Interviewer: The target is an SCP2 domain-containing protein from Hortaea werneckii: MSLKEDAWPSSAGFDLIADALKDDAQKQDAIKKGGNIFAFTLKNDQGKEESWHIDLKETGTVGKGLAPQGKKPGVTLVLSDVEFAKLISGKANAQNMFMQGKLKIKGNMMAATKLGPILEKAQSKAKL

The starting binder is a nanobody, numbered sequentially rather than by an antibody scheme: EVQLVESGGGLVQAGGSLRLSCVASGIISSKNRLAWYRQPPGNERDWVATIGPTDTDYADSVKGRFTVSRDNAKNTLYLQMNSLEPEDTATYYCWDFNLDIWGQGTLVTVSS

Co-folded model of the target and the binder:
């Protein structure tokens, strides 16, 4: 089932990440490097918010909502759909976006520095 | 360049209190986000609390018991730890998110 929501065009990136994580070696490497449950709350151009998560603590899965059922995110990133598109495409990184005020980070801010491996996999798939 | 040094750790009985300090060797911008992390023996480093210019945030396990604060004039970050439990035993580290620098840690041991 697709994770993309049409009202948040950049949410297609979650399908790319889920696809990359189908490879068991990539999944295990991402869990090792991520070590956390990452939630993303995206704001669209109508001011509406929706959330997706990437569980890189245990399961190596991607889903809707802030976390898998019964779990809590260790870190939540709040940003616009447009800014998330830049993050997915490799045109921006989370640390710089935070410094520019384009990104809010709740929870374990150190975990946000682990996003590079996740985004690198999405960028590789997008170029194919 | 800027170094962070934690202090105030030690042995304390369950139910007790400690205040940790993290002193920077130079000026830390009041706009920087500072954080406390802890590493229990044999475990990974866990987030404890974050303080920004206008906000604070806490891990669920310490809410209501721990308070993070800062004194910009002294370049010092504090962690007030109350109602300590044996599960709070860990080496406590301070971290400057903006500069990506860590202190060396201070050990807190909570005995039952």
């Amino acid at each position: 089932m697709s994770l993309k929501e049409d009202a948040w065009p950049s949410s297609a990136g979650f399908d790319l990440i889920a696809d990359a994580l189908k490879d068991d070696a990539q999944k295990q490497d991402a869990i090792k490097k991520g070590g956390n449950i990452f939630a993303f709350t995206l704001k669209n151009d109508q001011g509406k918010e929706e959330s997706w998560h990437i569980d890189l603590k245990e399961t190596g899965t991607v889903g809707k909502g802030l976390a898998p059922q019964g779990k809590k995110p260790g870190v939540t990133l709040v940003l616009s759909d447009v800014e998330f598109a830049k993050l997915i495409s490799g045109k921006a990184n989370a640390q710089n976006m935070f410094m520019q005020g384009k990104l809010k980070i709740k929870g374990n801010m150190m975990a946000a520095t682990k996003l590079g491996p996740i985004l690198e996999k999405a960028q590789s798939k997008a170029k194919l | 360049e800027v170094q962070l040094v934690e202090s105030g750790g030690g042995l304390v009985q369950a139910g007790g209190s400690l205040r940790l300090s993290c002193v920077a060797s130079g000026i830390i911008s009041s706009k920087n986000r500072l954080a406390w992390y802890r590493q229990p023996p044999g475990n990974e480093r866990d987030w404890v609390a974050t303080i920004g210019p206008t906000d604070t945030d806490y891990a669920d396990s310490v809410k209501g018991r721990f308070t993070v604060s800062r004194d910009n004039a002294k370049n010092t970050l504090y962690l007030q730890m109350n109602s300590l439990e044996p599960e709070d035993t860990a080496t406590y580290y301070c971290w400057d998110f903006n500069l990506d620098i860590w202190g060396q840690g201070t050990l807190v041991t909570v005995s039952s």

Where do they meet?

Designer: All the structures and binding effects here come from computation, not measurement. The target offers a largely hydrophobic helical patch, including F98, M99, M109 and M110, beside a strand spanning K104 to K106 and a loop at G107 and N108. The nanobody covers the patch with R33 of CDR1, W95, F97 and N98 of CDR3, and framework W102. Its Y37, W47 and D57 meet the loop, and its D60 forms a salt bridge with target K72.

Interviewer: What happens with R33P and F97T together?

Designer: Binder R33 and F97 both rest against target F98 and M109, and F97 also reaches Q95. This design underperforms the start in silico, with no reliable binding pose. Threonine offers less hydrophobic surface and proline constrains the backbone, so either could be responsible.

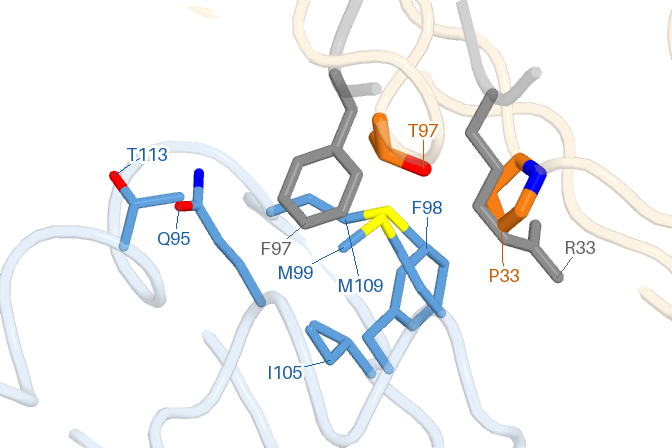
R33P and F97T near target Q95, F98 and M109, with old side chains gray, new ones orange and target residues blue. Here and below, any dashes link polar atoms that lie close in one sampled model; the discussion ignores those that don't recur across predictions.

Interviewer: What about F97Y alone?

Designer: That adds a hydroxyl to the ring lying against target Q95, F98 and M109. In silico it underperforms, and its placement is uncertain. The hydroxyl may lack room or a hydrogen-bonding partner there.

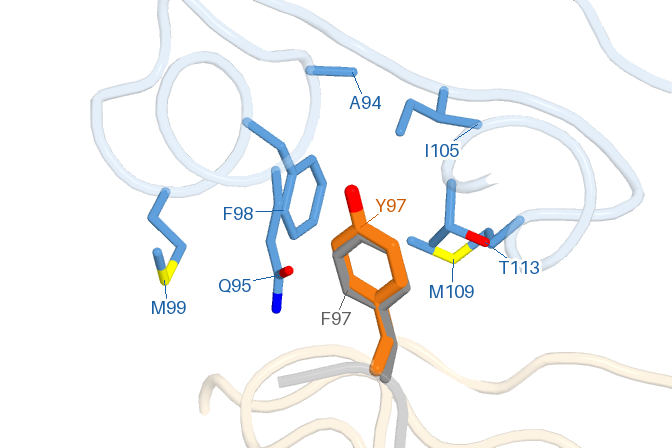
F97Y beside target Q95, F98 and M109.

Interviewer: And F97S?

Designer: Serine replaces the same ring with a small polar group. The design underperforms in silico and finds no convincing pose, plausibly because serine leaves target F98 and M109 uncovered.

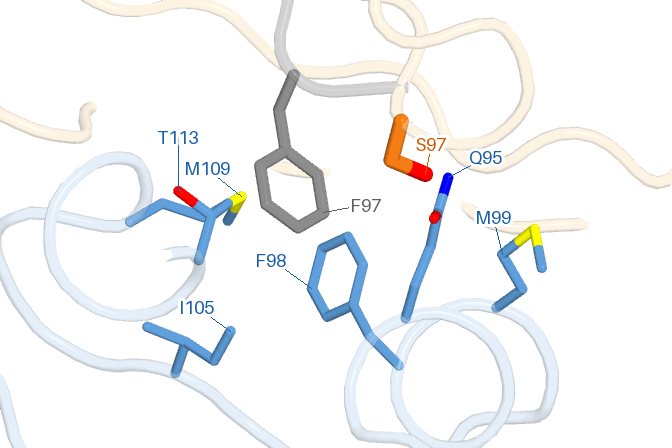
F97S with target Q95, F98 and M109.

Interviewer: What does T50A do in CDR2?

Designer: Binder T50 only grazes target G107 and M109. With alanine, the nanobody underperforms in silico and cannot be placed with confidence. Such light contacts hardly explain that, though threonine may help shape its own strand.

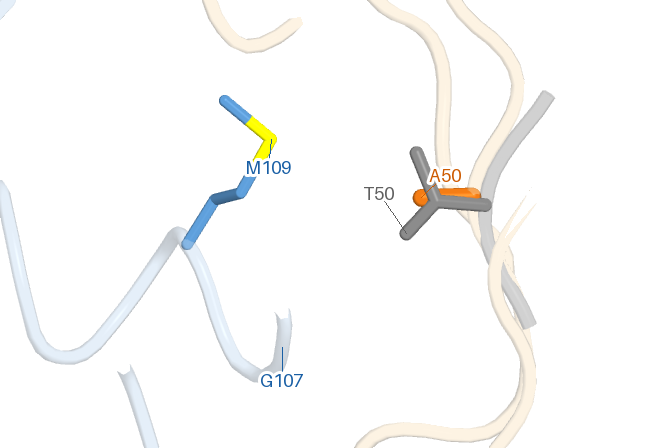
T50A near target G107 and M109.

Interviewer: How about F97G with N98I?

Designer: These replace the binder's ring against target Q95, F98 and M109 and its asparagine against M99. The pair underperforms in silico, without a dependable pose. Losing the ring is a likely cause, which leaves isoleucine's own effect unknown.

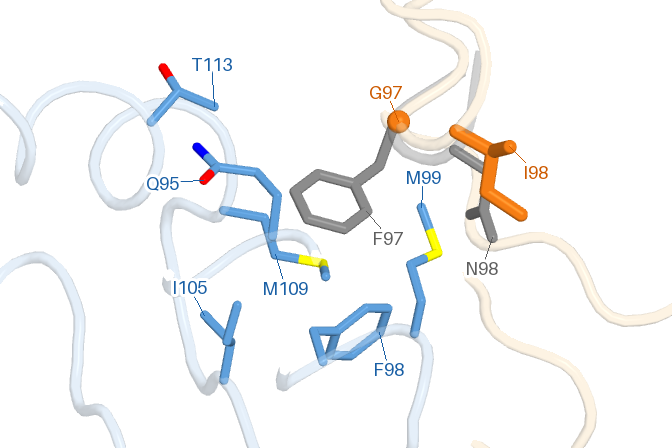
F97G and N98I laid onto the earlier design's pose, near target F98, M99 and M109.

Interviewer: And D57E with W95L?

Designer: Binder D57 hydrogen-bonds to the backbone of target G107, while W95 lies against M109 and M110. This design underperforms in silico and has no well-defined pose. The longer acid might misplace the hydrogen bond, or leucine might cover the methionines poorly.

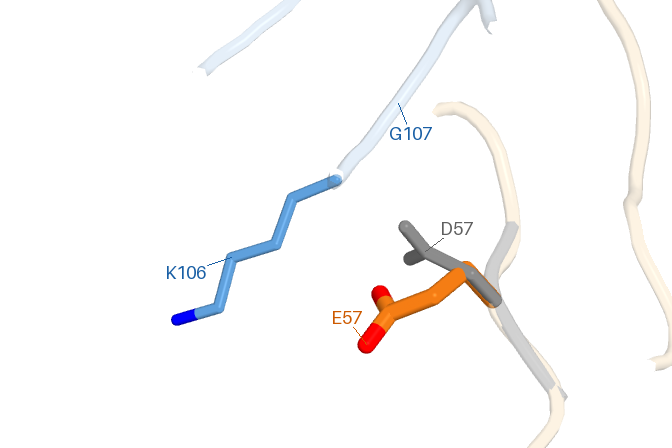
D57E laid onto the earlier design's pose, beside target K106 and G107.

Interviewer: What comes of R33L with W95H?

Designer: The arginine contacts target F98 and M109, and the tryptophan M109 and M110. In silico the result is about level with the start, which remains the working design. L33 keeps the arginine's partners, while H95 retains only M110. Elsewhere, binder T50 gains a hydrogen bond to target G107's backbone, D55 a salt bridge to K104, and F97 contact with T113. These gains may offset the smaller ring.

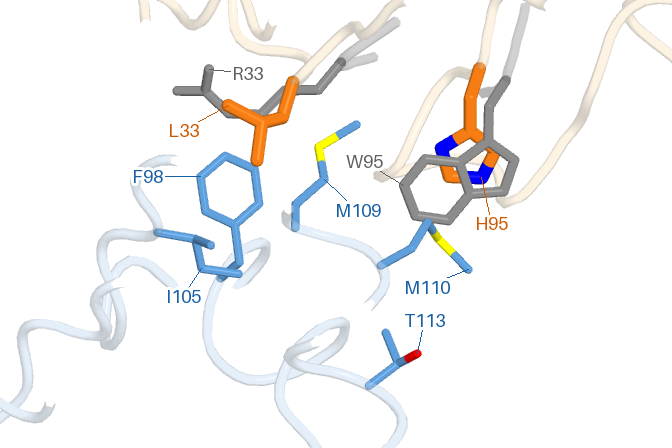
R33L and W95H with target F98, M109 and M110.

Interviewer: What about G52N and T54D?

Designer: Neither of these CDR2 residues has a consistent target contact beforehand. Together the changes outperform the start in silico, so this becomes the working design. N52 brushes target F98 and M109, D54 makes no lasting contact, and binder T50 now presses on M109. The loop may sit more snugly, but neither change can be credited alone.

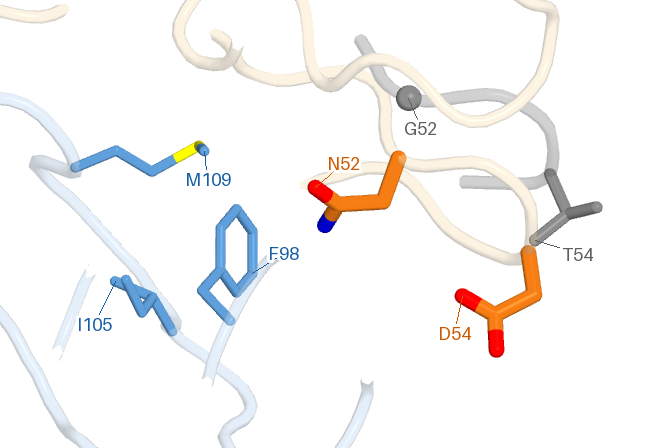
G52N and T54D near target F98, I105 and M109.

Interviewer: Does K31R matter?

Designer: Binder K31, in CDR1, makes no stable contact with the target. The change roughly ties with the working design in silico and is not kept. Arginine preserves the charge and likewise stays off the interface, which probably explains the tie.

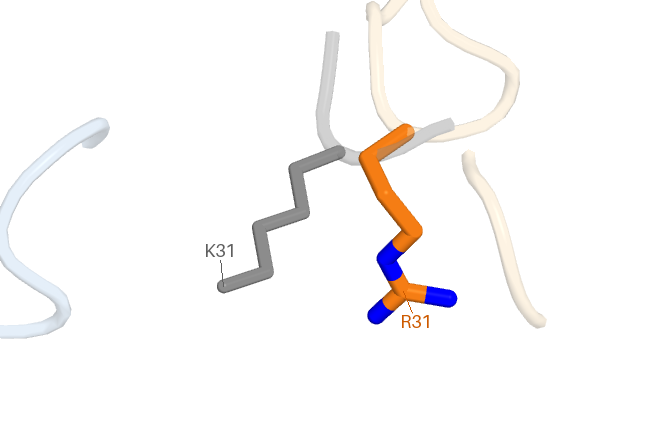
K31R, with no target residue close enough to be drawn.

Interviewer: And R33W with T50V?

Designer: Both original residues lean on target M109, and R33 also on F98. In silico this underperforms by a wide margin, with no trustworthy pose. Tryptophan may crowd the patch, while valine keeps threonine's shape but loses its hydroxyl.

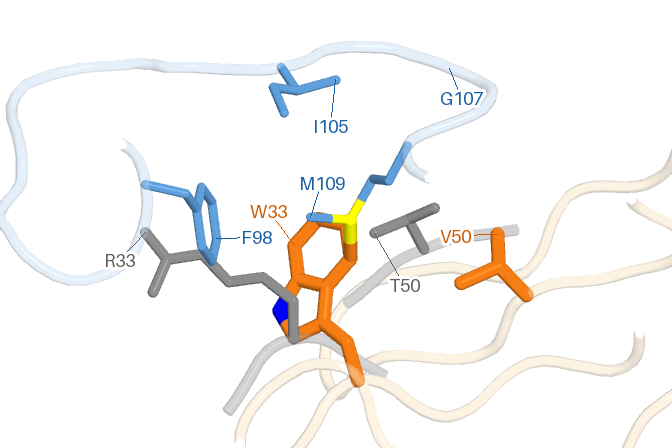
R33W and T50V with target F98, G107 and M109.

Interviewer: How do R33V and F97M fare?

Designer: They replace binder side chains sharing target F98 and M109, with F97 also touching Q95. The combination underperforms in silico. Both new residues still meet F98 and M109, and M97 hydrogen-bonds to Q95 through backbone. The contacts give no clear explanation, though smaller side chains may fit less closely.

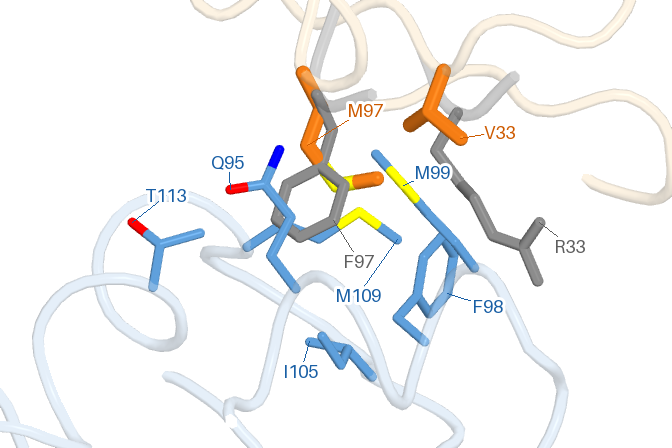
R33V and F97M beside target Q95, F98 and M109.

Interviewer: What about R33M with N98R?

Designer: Binder R33 sits against target F98 and M109, and N98 against M99. Compared with the working design, this underperforms in silico. Yet M33 keeps those partners and adds I105, R98 still meets M99, and binder T50 and D57 gain contacts with G107. The contacts don't account for the loss, although a charge beside M99 could be costly.

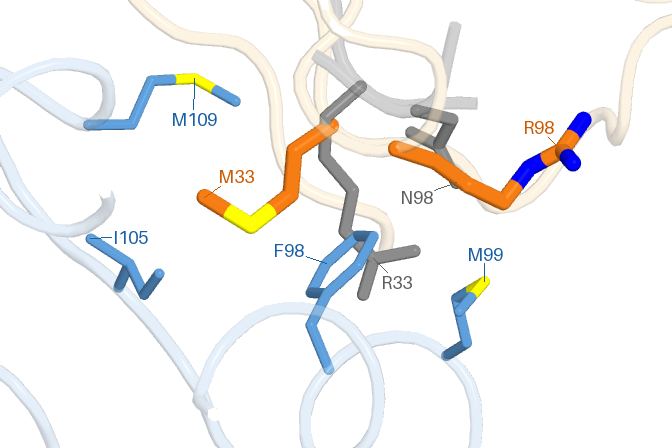
R33M and N98R near target F98, M99, I105 and M109.

Interviewer: And T50V with N98D?

Designer: Binder T50 rests on target M109, and N98 on M99. This pair heavily underperforms in silico, and no credible pose emerges. Every replacement of T50 so far removes its hydroxyl and fares poorly, suggesting that group matters, but an acid beside M99 could also hurt.

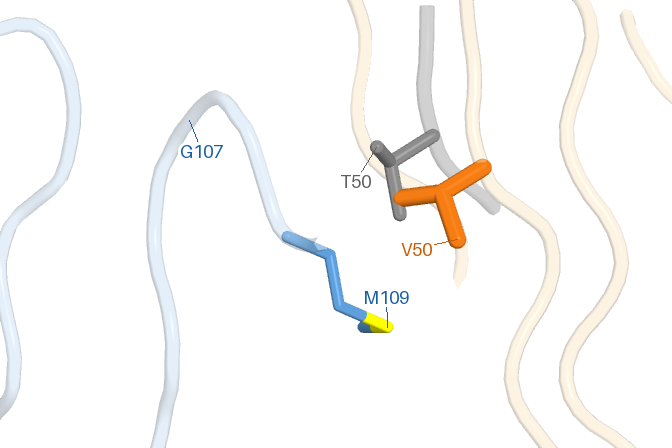
T50V beside target G107 and M109.

Interviewer: What does N98I do by itself?

Designer: It replaces the binder's polar amide against target M99 with a branched hydrocarbon. It outperforms the working design in silico and is carried forward. I98 touches both F98 and M99, probably a better match for these nonpolar side chains. Binder T50 also gains a hydrogen bond to target G107's backbone, D57 reaches K106, and W95 reaches T113. Its earlier pairing with F97G apparently masked a useful change.

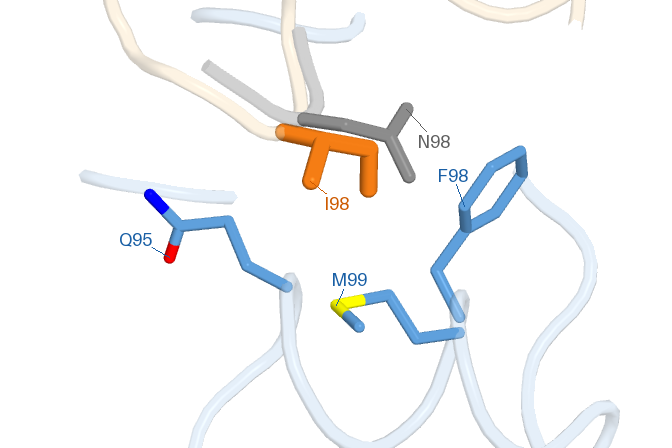
N98I with target Q95, F98 and M99.

Interviewer: What if F97M comes with I98Y?

Designer: Binder F97 now nestles among target A94, Q95, F98, I105, M109 and T113, while I98 covers F98 and M99. The pair performs about the same in silico, so the working design stands. M97 keeps the ring's partners except A94, and Y98 keeps only M99. Binder R33 gains M99, while W95 loses T113. Methionine seems large and hydrophobic enough to substitute in this combination.

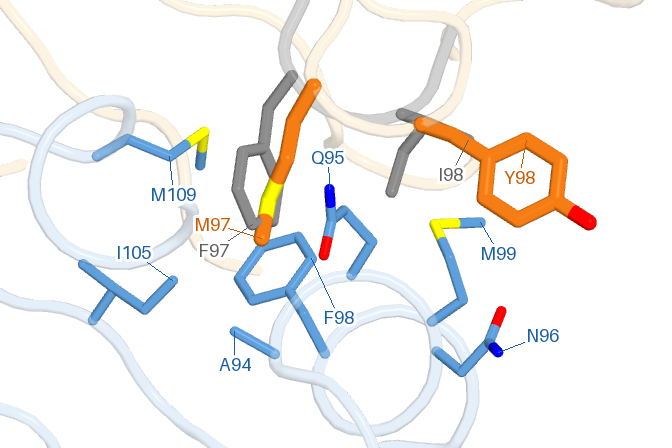
F97M and I98Y near target A94, Q95, F98, M99 and M109.

Interviewer: And F97S on this working design?

Designer: It removes the ring from that same pocket, stretching from target A94 to T113. The design underperforms sharply in silico, with no secure pose. Even with I98 next door, the binder appears to need hydrophobic bulk here.

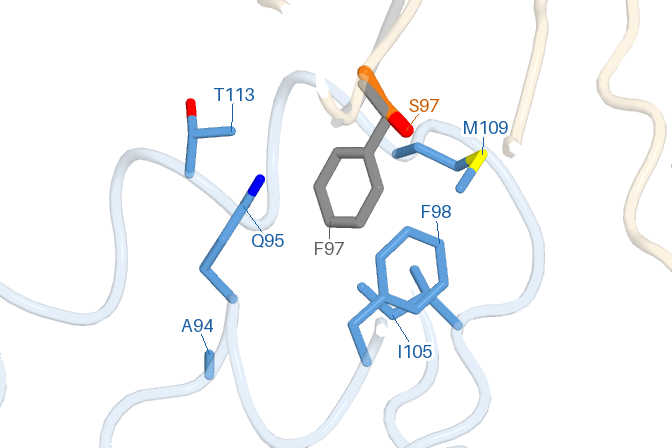
F97S among target A94, Q95, F98, I105, M109 and T113.

Interviewer: What about R33G with L34A?

Designer: In the working design, neither CDR1 residue holds a persistent target contact. Trimming both outperforms it by a wide margin in silico, and the changes are kept. G33 lightly touches target F98 and M109, and A34 skims M109. Binder N52 and P53 now settle against F98, although Y37 loses its packing against M110. Removing bulk may let CDR2 approach more closely, but the two changes' contributions cannot be separated.

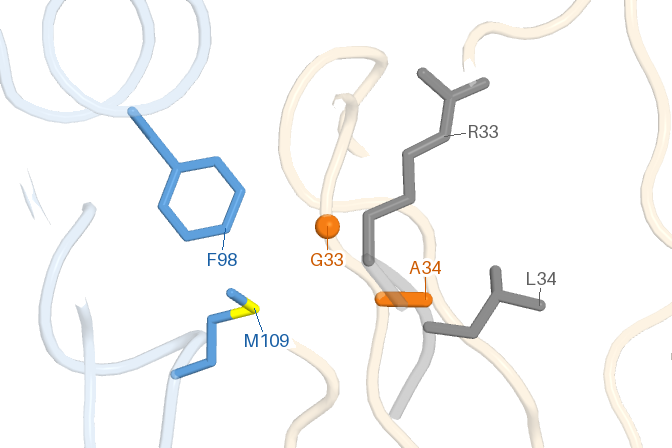
R33G and L34A beside target F98 and M109.

Interviewer: Which design is best overall?

Designer: That one, carrying R33G, L34A, G52N, T54D and N98I. It far outperforms the start in silico, and its predicted interface is confident: EVQLVESGGGLVQAGGSLRLSCVASGIISSKNGAAWYRQPPGNERDWVATINPDDTDYADSVKGRFTVSRDNAKNTLYLQMNSLEPEDTATYYCWDFILDIWGQGTLVTVSS

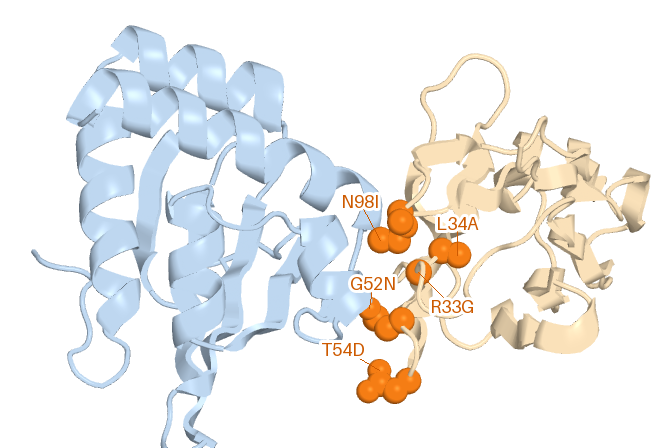
The whole final complex, with the target pale blue, the binder pale orange and side chains that differ from the start as orange spheres.

Interviewer: So what does this target want from a binder?

Designer: The predictions favor hydrophobic cover for the helical patch. That means phenylalanine at binder position 97 against target F98, I105 and M109, isoleucine at 98 against M99, and W95 and W102 over M110. They also favor small residues at 33 and 34 together, with N52 and P53 lying against target F98.

Around the patch, the modelled binder uses polar groups. Y37 hydrogen-bonds to target N108 and the M110 backbone, N52 to the I105 backbone, and W47, T50 and D57 to the G107 backbone. D55 and D60 pair with target K104 and K72. Most of these binder positions are not varied alone, so their individual worth is uncertain.

The predictions argue against small residues or tyrosine at 97, and against replacing T50. On weaker evidence from paired changes, they also discourage a charge at 98 and proline or tryptophan at 33.